# Fitting a minibinder to an anti-sigma factor antagonist

A surface that mixes acidic side chains with exposed aromatic rings poses an awkward chemical problem. A binder has to cover the greasy parts without stranding the nearby carboxylates, which give up water reluctantly unless offered another partner. The target here had such a surface: the anti-sigma B factor antagonist/stage II sporulation protein AA (anti-sigma F factor antagonist) from Kitasatospora sp. SolWspMP-SS2h.

Target sequence: MEVVHPPRELDWECGEDFAADLAAASLRGAVVVVDLSRTEFADSSALESLLVAHRRQQERGGRLVLAGPLRPVLRRLFHTAGTMEHFVFADDLAGALERVRAAG

Starting binder, a helical protein of 92 residues: MIEEVRRLLEELRRRNPEAYRSLVETAREAYRALRRGEVSEYEAIKAIGEEIESLGKKYRSVKRVLRAANRAISFAFYAGQFEEMLREVFGS

Nothing was measured in a lab; every structure and outcome below was predicted by computer. In each round, a script made mutations in the parent sequence, meaning the best design up to that point.

## Round 1: Y42R, R71H, F77L

Binder Y42, on helix 3, lay against target S44, L47 and A81 and hydrogen-bonded to E48. On helix 4, binder R71 paired with target E9 and touched F41, while binder F77 rested on target T80.

With these mutations, predicted binding fell sharply. No reliable pose emerged, so the new contacts were unknown. Losing two aromatic rings and a salt bridge together may have been too much.

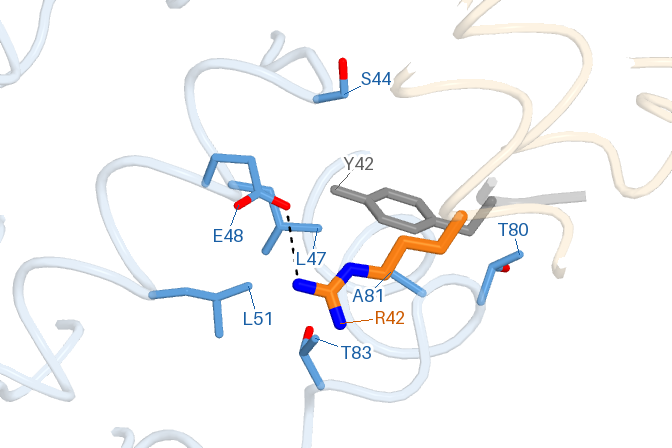
Y42R near target S44, L47, E48 and A81, with the old side chain gray, the new one orange and target residues blue. Throughout, dashed lines are the polar contacts of just the one model drawn; the text follows the consensus of the predictions, so the two can differ.

## Round 2: E53Q, F77E, Y78K

Binder E53 touched target W12 and sat near the like-charged E16, and binder F77 covered target T80. Binder Y78 nestled among target F41, V73, R76 and L77, hydrogen-bonding to the target's A42 backbone.

The predicted consequence for complex formation was a large loss. The binder could not be placed with confidence, plausibly because two charges had replaced rings on a largely nonpolar patch.

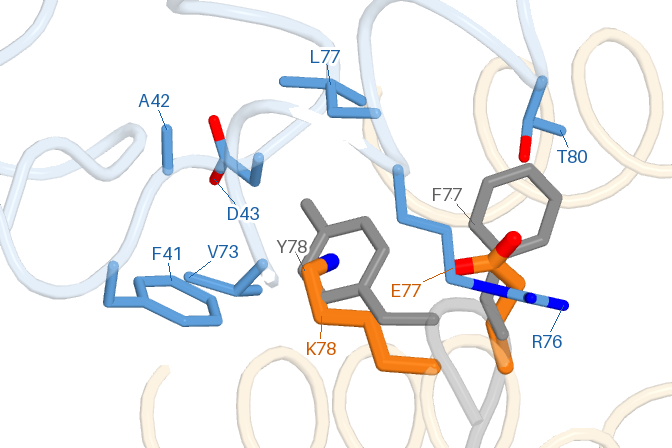
Y78K and F77E beside target F41, V73, R76, L77 and T80.

## Round 3: Y42P, F75M

Binder Y42 had contacted target L47, E48 and their neighbors, and binder F75 had leaned on target F41 and V73.

The variant was predicted to be a worse binder, and its pose was uncertain. Proline cannot match tyrosine's reach and can disturb a helix, although the methionine may have contributed too.

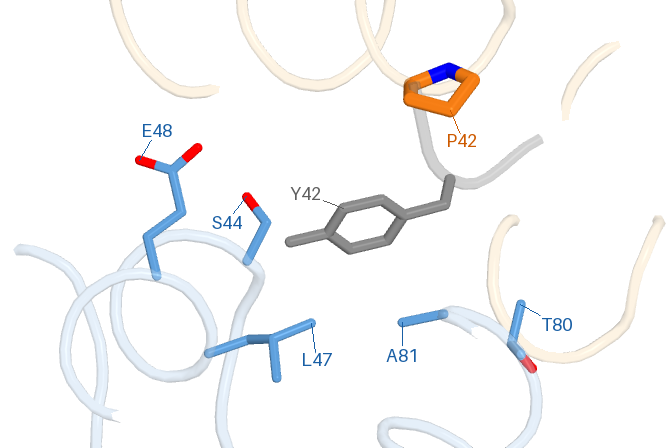
Y42P with target S44, L47, E48 and A81.

## Round 4: Y42N, E53L, F77H

In the parent sequence, these three positions met the target around L47, W12 and T80, respectively.

Modelled binding dropped steeply, leaving no trustworthy complex. Asparagine and histidine are smaller and more polar than the residues they replaced, which probably weakened the packing.

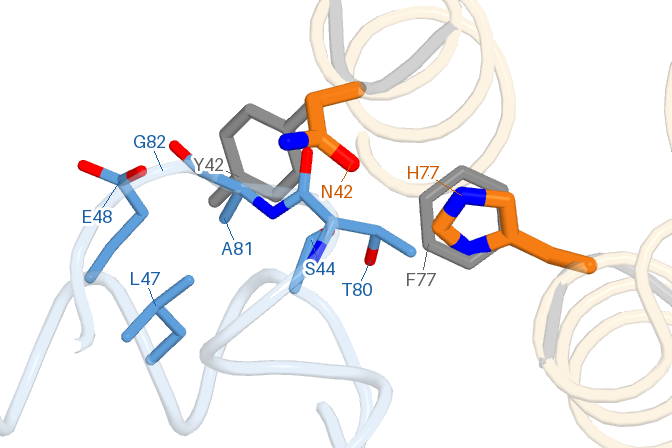
Y42N and F77H, overlaid on the parent's pose, near target L47, E48, T80 and A81.

## Round 5: K63F, S74Q

Binder K63 ran alongside target W12 and formed a salt bridge with E13. Binder S74 sat against target F41.

For complex formation, the computed result was a heavy loss, with no dependable pose. Phenylalanine cannot pair with a carboxylate, and glutamine may have been too large for serine's place.

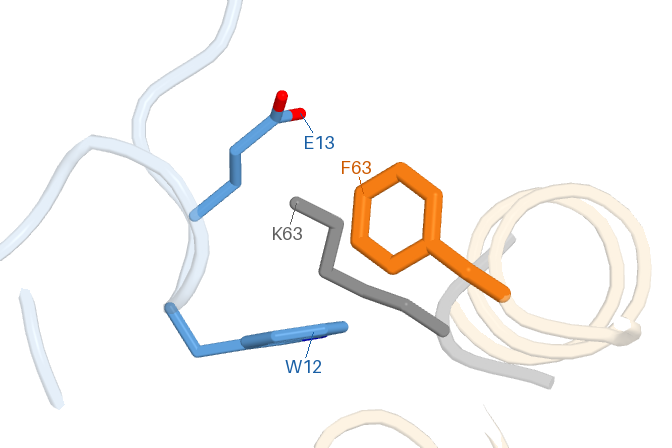
K63F beside target W12 and E13.

## Round 6: N70V, Y78L

Binder N70 hydrogen-bonded to target D43, while binder Y78 reached the target's A42 backbone through the patch around F41.

This was probably a far worse binder, according to the prediction, which settled on no clear arrangement. Neither new side chain can form hydrogen bonds, suggesting that greasiness alone was a poor substitute.

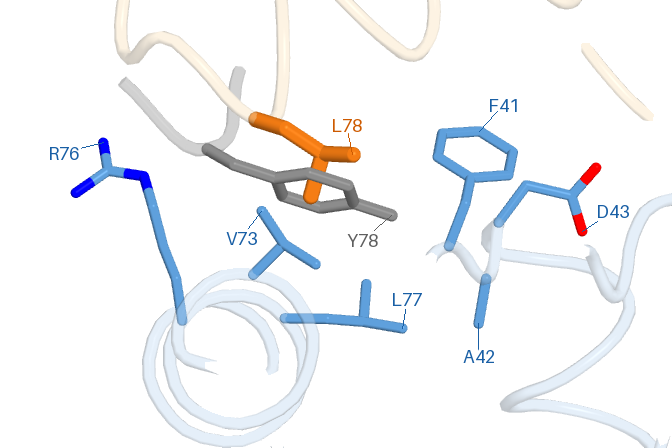
Y78L among target F41, A42, V73, R76 and L77.

## Round 7: V39I, E53A, F75L

Binder V39, in a loop, had no steady target contact. Binder E53 touched target W12 close to E16, and binder F75 met target F41 and V73.

Predicted binding went up, and this became the parent sequence. Binder A53 still touched target W12, binder L75 kept only target F41, and binder I39 stayed out of contact. Relieving repulsion from target E16 was a likely reason, though no mutation was tested alone.

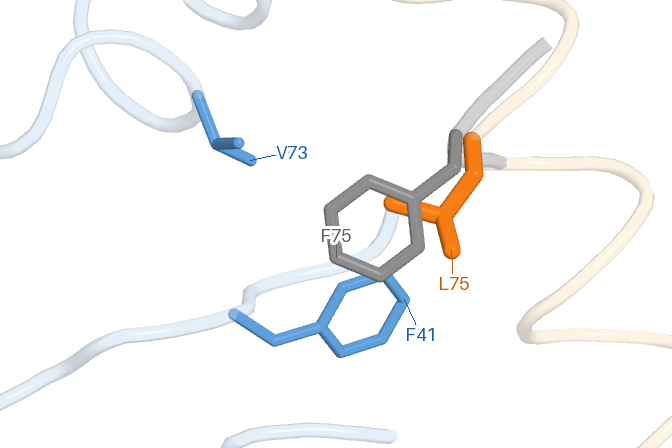
F75L beside target F41 and V73.

## Round 8: Y42V, L75Y

Binder Y42 spanned target S44, L47, E48 and A81, and binder L75 touched target F41.

The expected effect on complex formation was a loss. Binder V42 reached only target A81, and binder N70 lost a contact it had with target W12. Binder Y75 touched both target F41 and V73, but that apparently did not compensate.

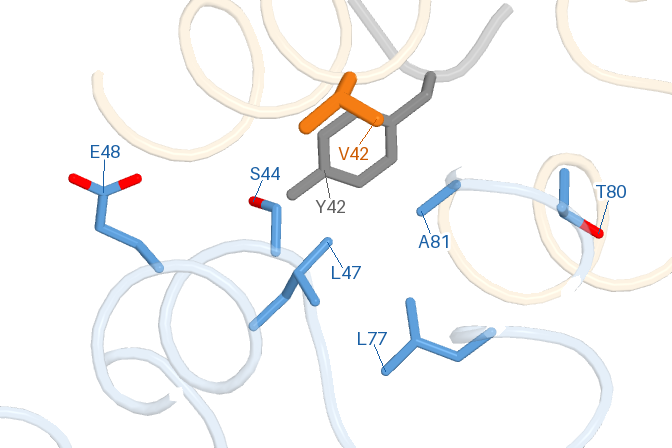
Y42V with target S44, L47, E48 and A81.

## Round 9: R67G, L75A

Binder R67 formed salt bridges with target D11 and E13, while binder L75 covered part of target F41.

The computation pointed to a worse binder and gave no firm pose. Both mutations cut away contacting atoms, and glycine may also have loosened helix 4.

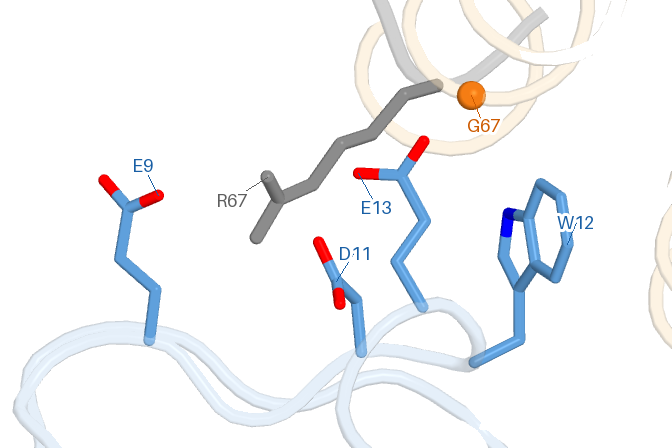
R67G facing target E9, D11, W12 and E13.

## Round 10: Y78K, G80P

Binder Y78 occupied the patch formed by target F41, V73, R76 and L77. Binder G80, in the following loop, grazed target R76.

Binding was predicted to go down. Binder K78 held on to target V73 and R76 but lost F41, L77 and the bond to A42. Binder P80 made no steady contact, and binder N70 left target W12. Lysine seemed a poor stand-in for the ring and hydroxyl, though proline could have shared the blame.

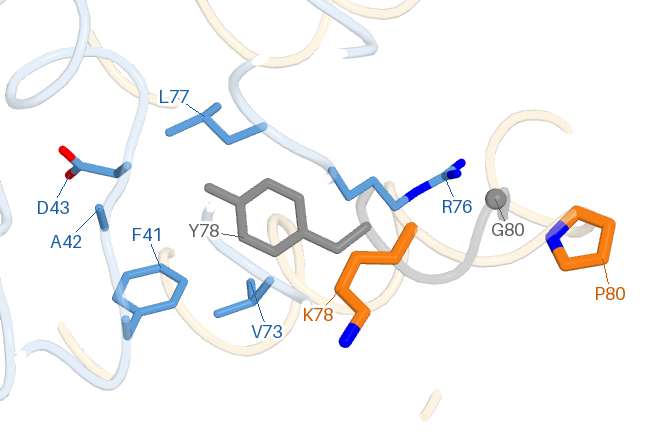
Y78K and G80P near target F41, A42, V73, R76 and L77.

## Round 11: A53G, N70I, A79R

Binder A53 and N70 both touched target W12, with N70 also bonding to target D43. Binder A79 brushed target R76.

The consequence for the modelled complex was a large loss, and its geometry was unresolved. Possible causes included a floppier helix 3, a missing hydrogen bond and a new positive charge near target R76.

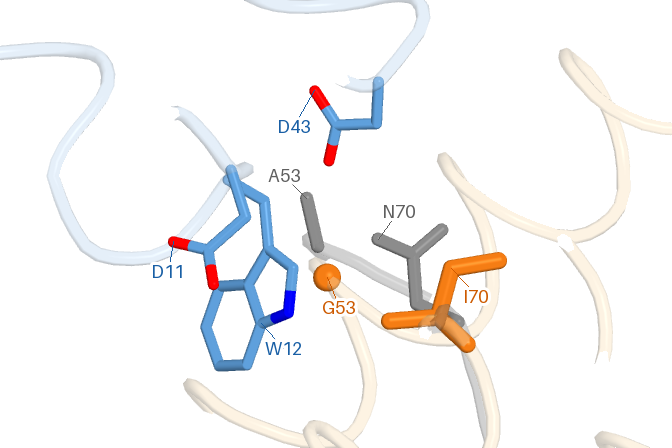
N70I and A53G around target D11, W12 and D43.

## Round 12: Y42E, K63E, F77Y

Binder Y42 and K63 each had an acidic partner, target E48 and E13 respectively. Binder F77 lay on target T80.

The prediction was a much worse binder with no convincing pose. Both new glutamates would have faced target carboxylates, making repulsion a reasonable explanation.

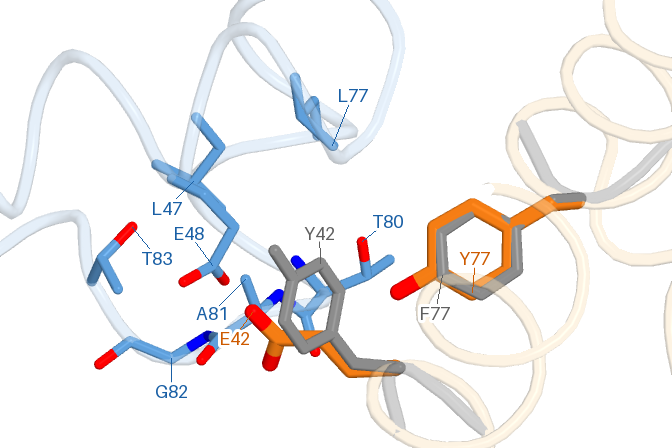
Y42E and F77Y, overlaid on the parent's pose, near target L47, E48, T80 and A81.

## Round 13: K46M, F77V

Binder K46, on helix 3, lay against target E48, and binder F77 against target T80.

Computed binding declined. Binder M46 touched target S44 and E48, binder V77 kept target T80, and binder R67 gained target W12. However, binder Y42 lost target S44 and its bond to E48, and binder L75 lost target F41. The mutations may have shifted how the helices sat.

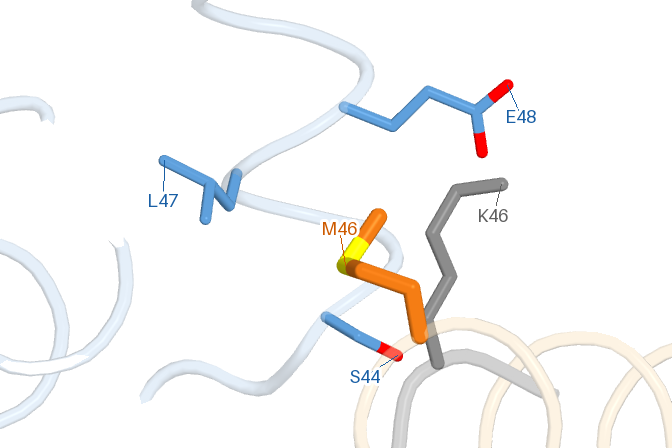
K46M beside target S44, L47 and E48.

## Round 14: R71Y, A79L

Binder R71 paired with target E9 while resting on F41, and binder A79 only skimmed target R76.

This variant was expected to bind far worse, and it could not be positioned reliably. Tyrosine might have covered the target's ring but could not have supplied the charge, and leucine may have crowded the edge.

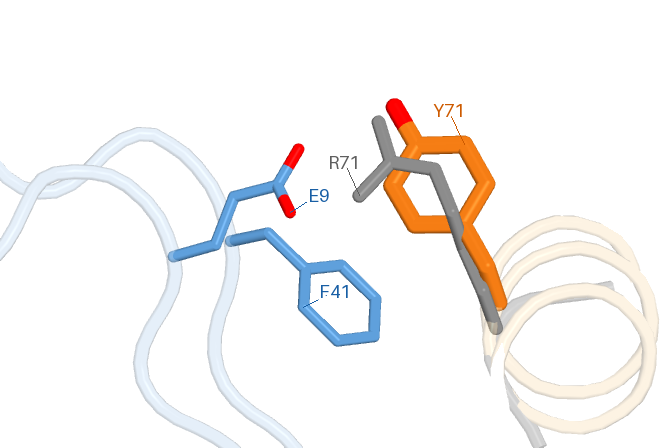
R71Y with target E9 and F41.

## Round 15: K46T, A53V, L75V

These binder positions had touched target E48, W12 and F41, respectively.

Predicted binding fell a long way, and no clear pose remained. All three replacements branch at the beta carbon, which helices tend to dislike, so the fold may have suffered along with the contacts.

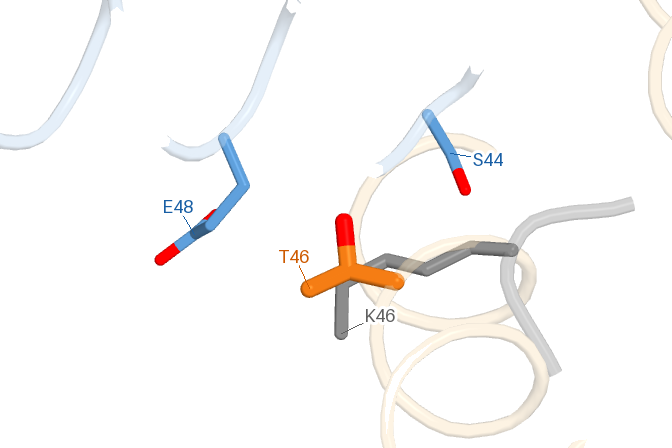
K46T near target S44 and E48.

## Round 16: Y42F, R67K

Binder Y42 offered its hydroxyl to target E48, and binder R67 bridged target D11 and E13.

The predicted effect on complex formation was about nil, so the parent sequence stayed. Binder F42 kept target S44 and L47 while losing A81 and the hydrogen bond. Binder K67 kept both salt bridges. The ring and the positive charge therefore seemed to be the features that mattered.

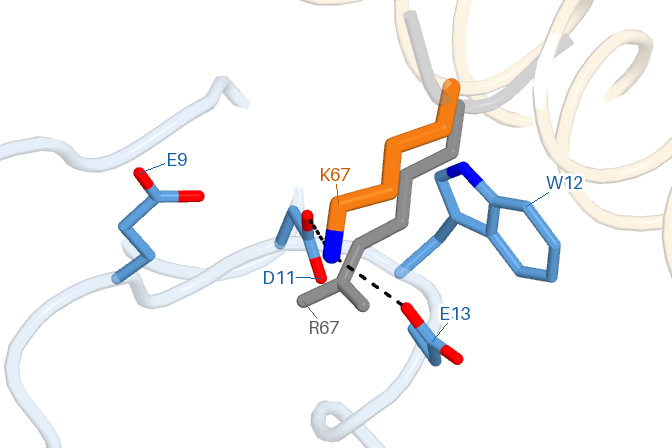
R67K facing target E9, D11, W12 and E13.

## Round 17: I45L, L66F

Binder I45, on helix 3, only grazed target S44. Binder L66, on helix 4, had no steady target contact.

The result was predicted to be a better binder and became the parent sequence. Binder L45 still grazed target S44, binder F66 lightly touched target W12, and binder K57 now lay against that tryptophan too. These small changes did not clearly explain the gain; better packing within the binder was one possibility.

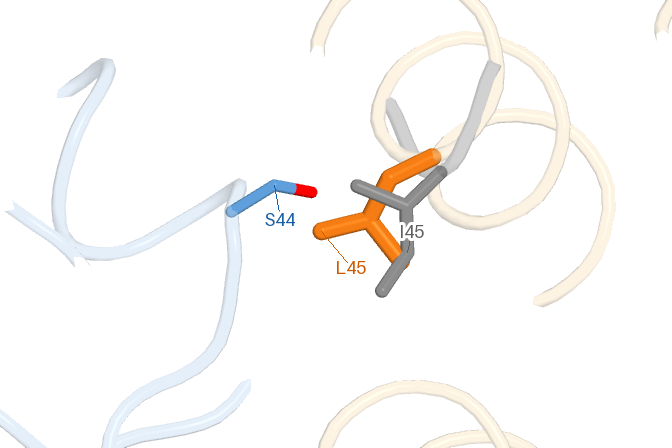
I45L beside target S44.

## Round 18: F77L, Q81G

Binder F77 rested on target T80, while binder Q81, on helix 5, made no lasting contact.

Modelled binding rose, and both mutations were kept. Binder L77 still met target T80 and binder G81 made no steady contact, so the contacts left the gain unexplained. F77L had also appeared in round 1, which suggested that the loss there owed more to Y42R or R71H.

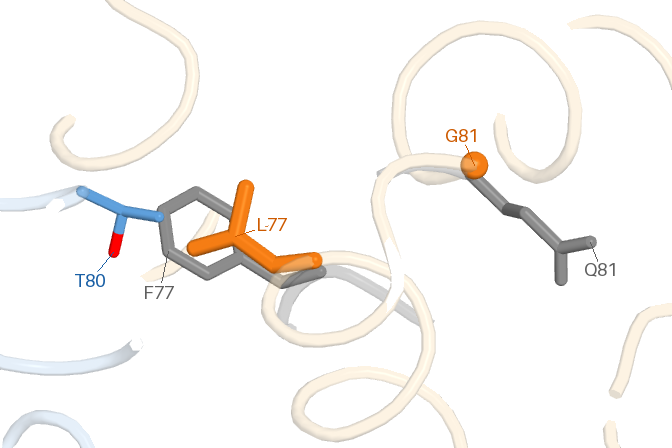
F77L and Q81G with target T80.

## What this target wants from a binder

The best design came from round 18 and carried V39I, I45L, E53A, L66F, F75L, F77L and Q81G. It was predicted to be far better than the start, with a confidently modelled interface.

Final sequence: MIEEVRRLLEELRRRNPEAYRSLVETAREAYRALRRGEISEYEALKAIGEEIASLGKKYRSVKRVFRAANRAISLALYAGGFEEMLREVFGS

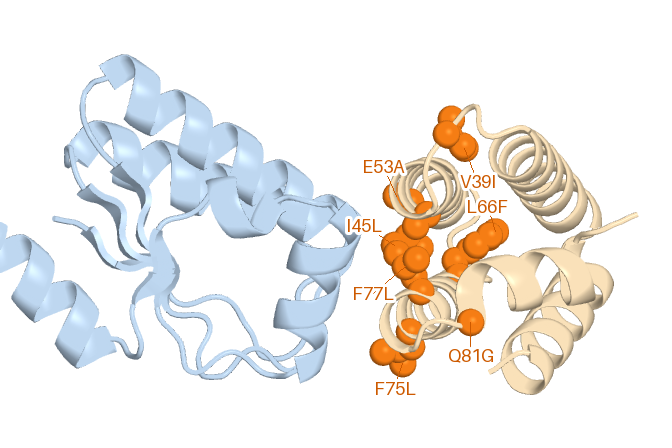
The final complex, with the target pale blue, the binder pale orange and side chains that differ from the start as orange spheres.

The predictions favored positive charges opposite the target's acids. In the final model, binder K46, K57, K63 and R71 paired with target E48, E16, E13 and E9, respectively. Binder position 67 bridged target D11 and E13 as either arginine or lysine.

They also favored tyrosine at binder position 78, with its ring beside target F41 and a hydrogen bond to the target's backbone, and an aromatic ring at binder position 42. Asparagine at binder position 70 suited target D43, and a small, neutral alanine at binder position 53 suited target W12. Leucine served at binder positions 75 and 77.

The changes to avoid were acids facing acids, loss of the rings at binder positions 42 and 78, and glycine, proline or beta-branched replacements at helical contact positions. Because mutations always came in groups, each of these preferences remained an inference from the predictions.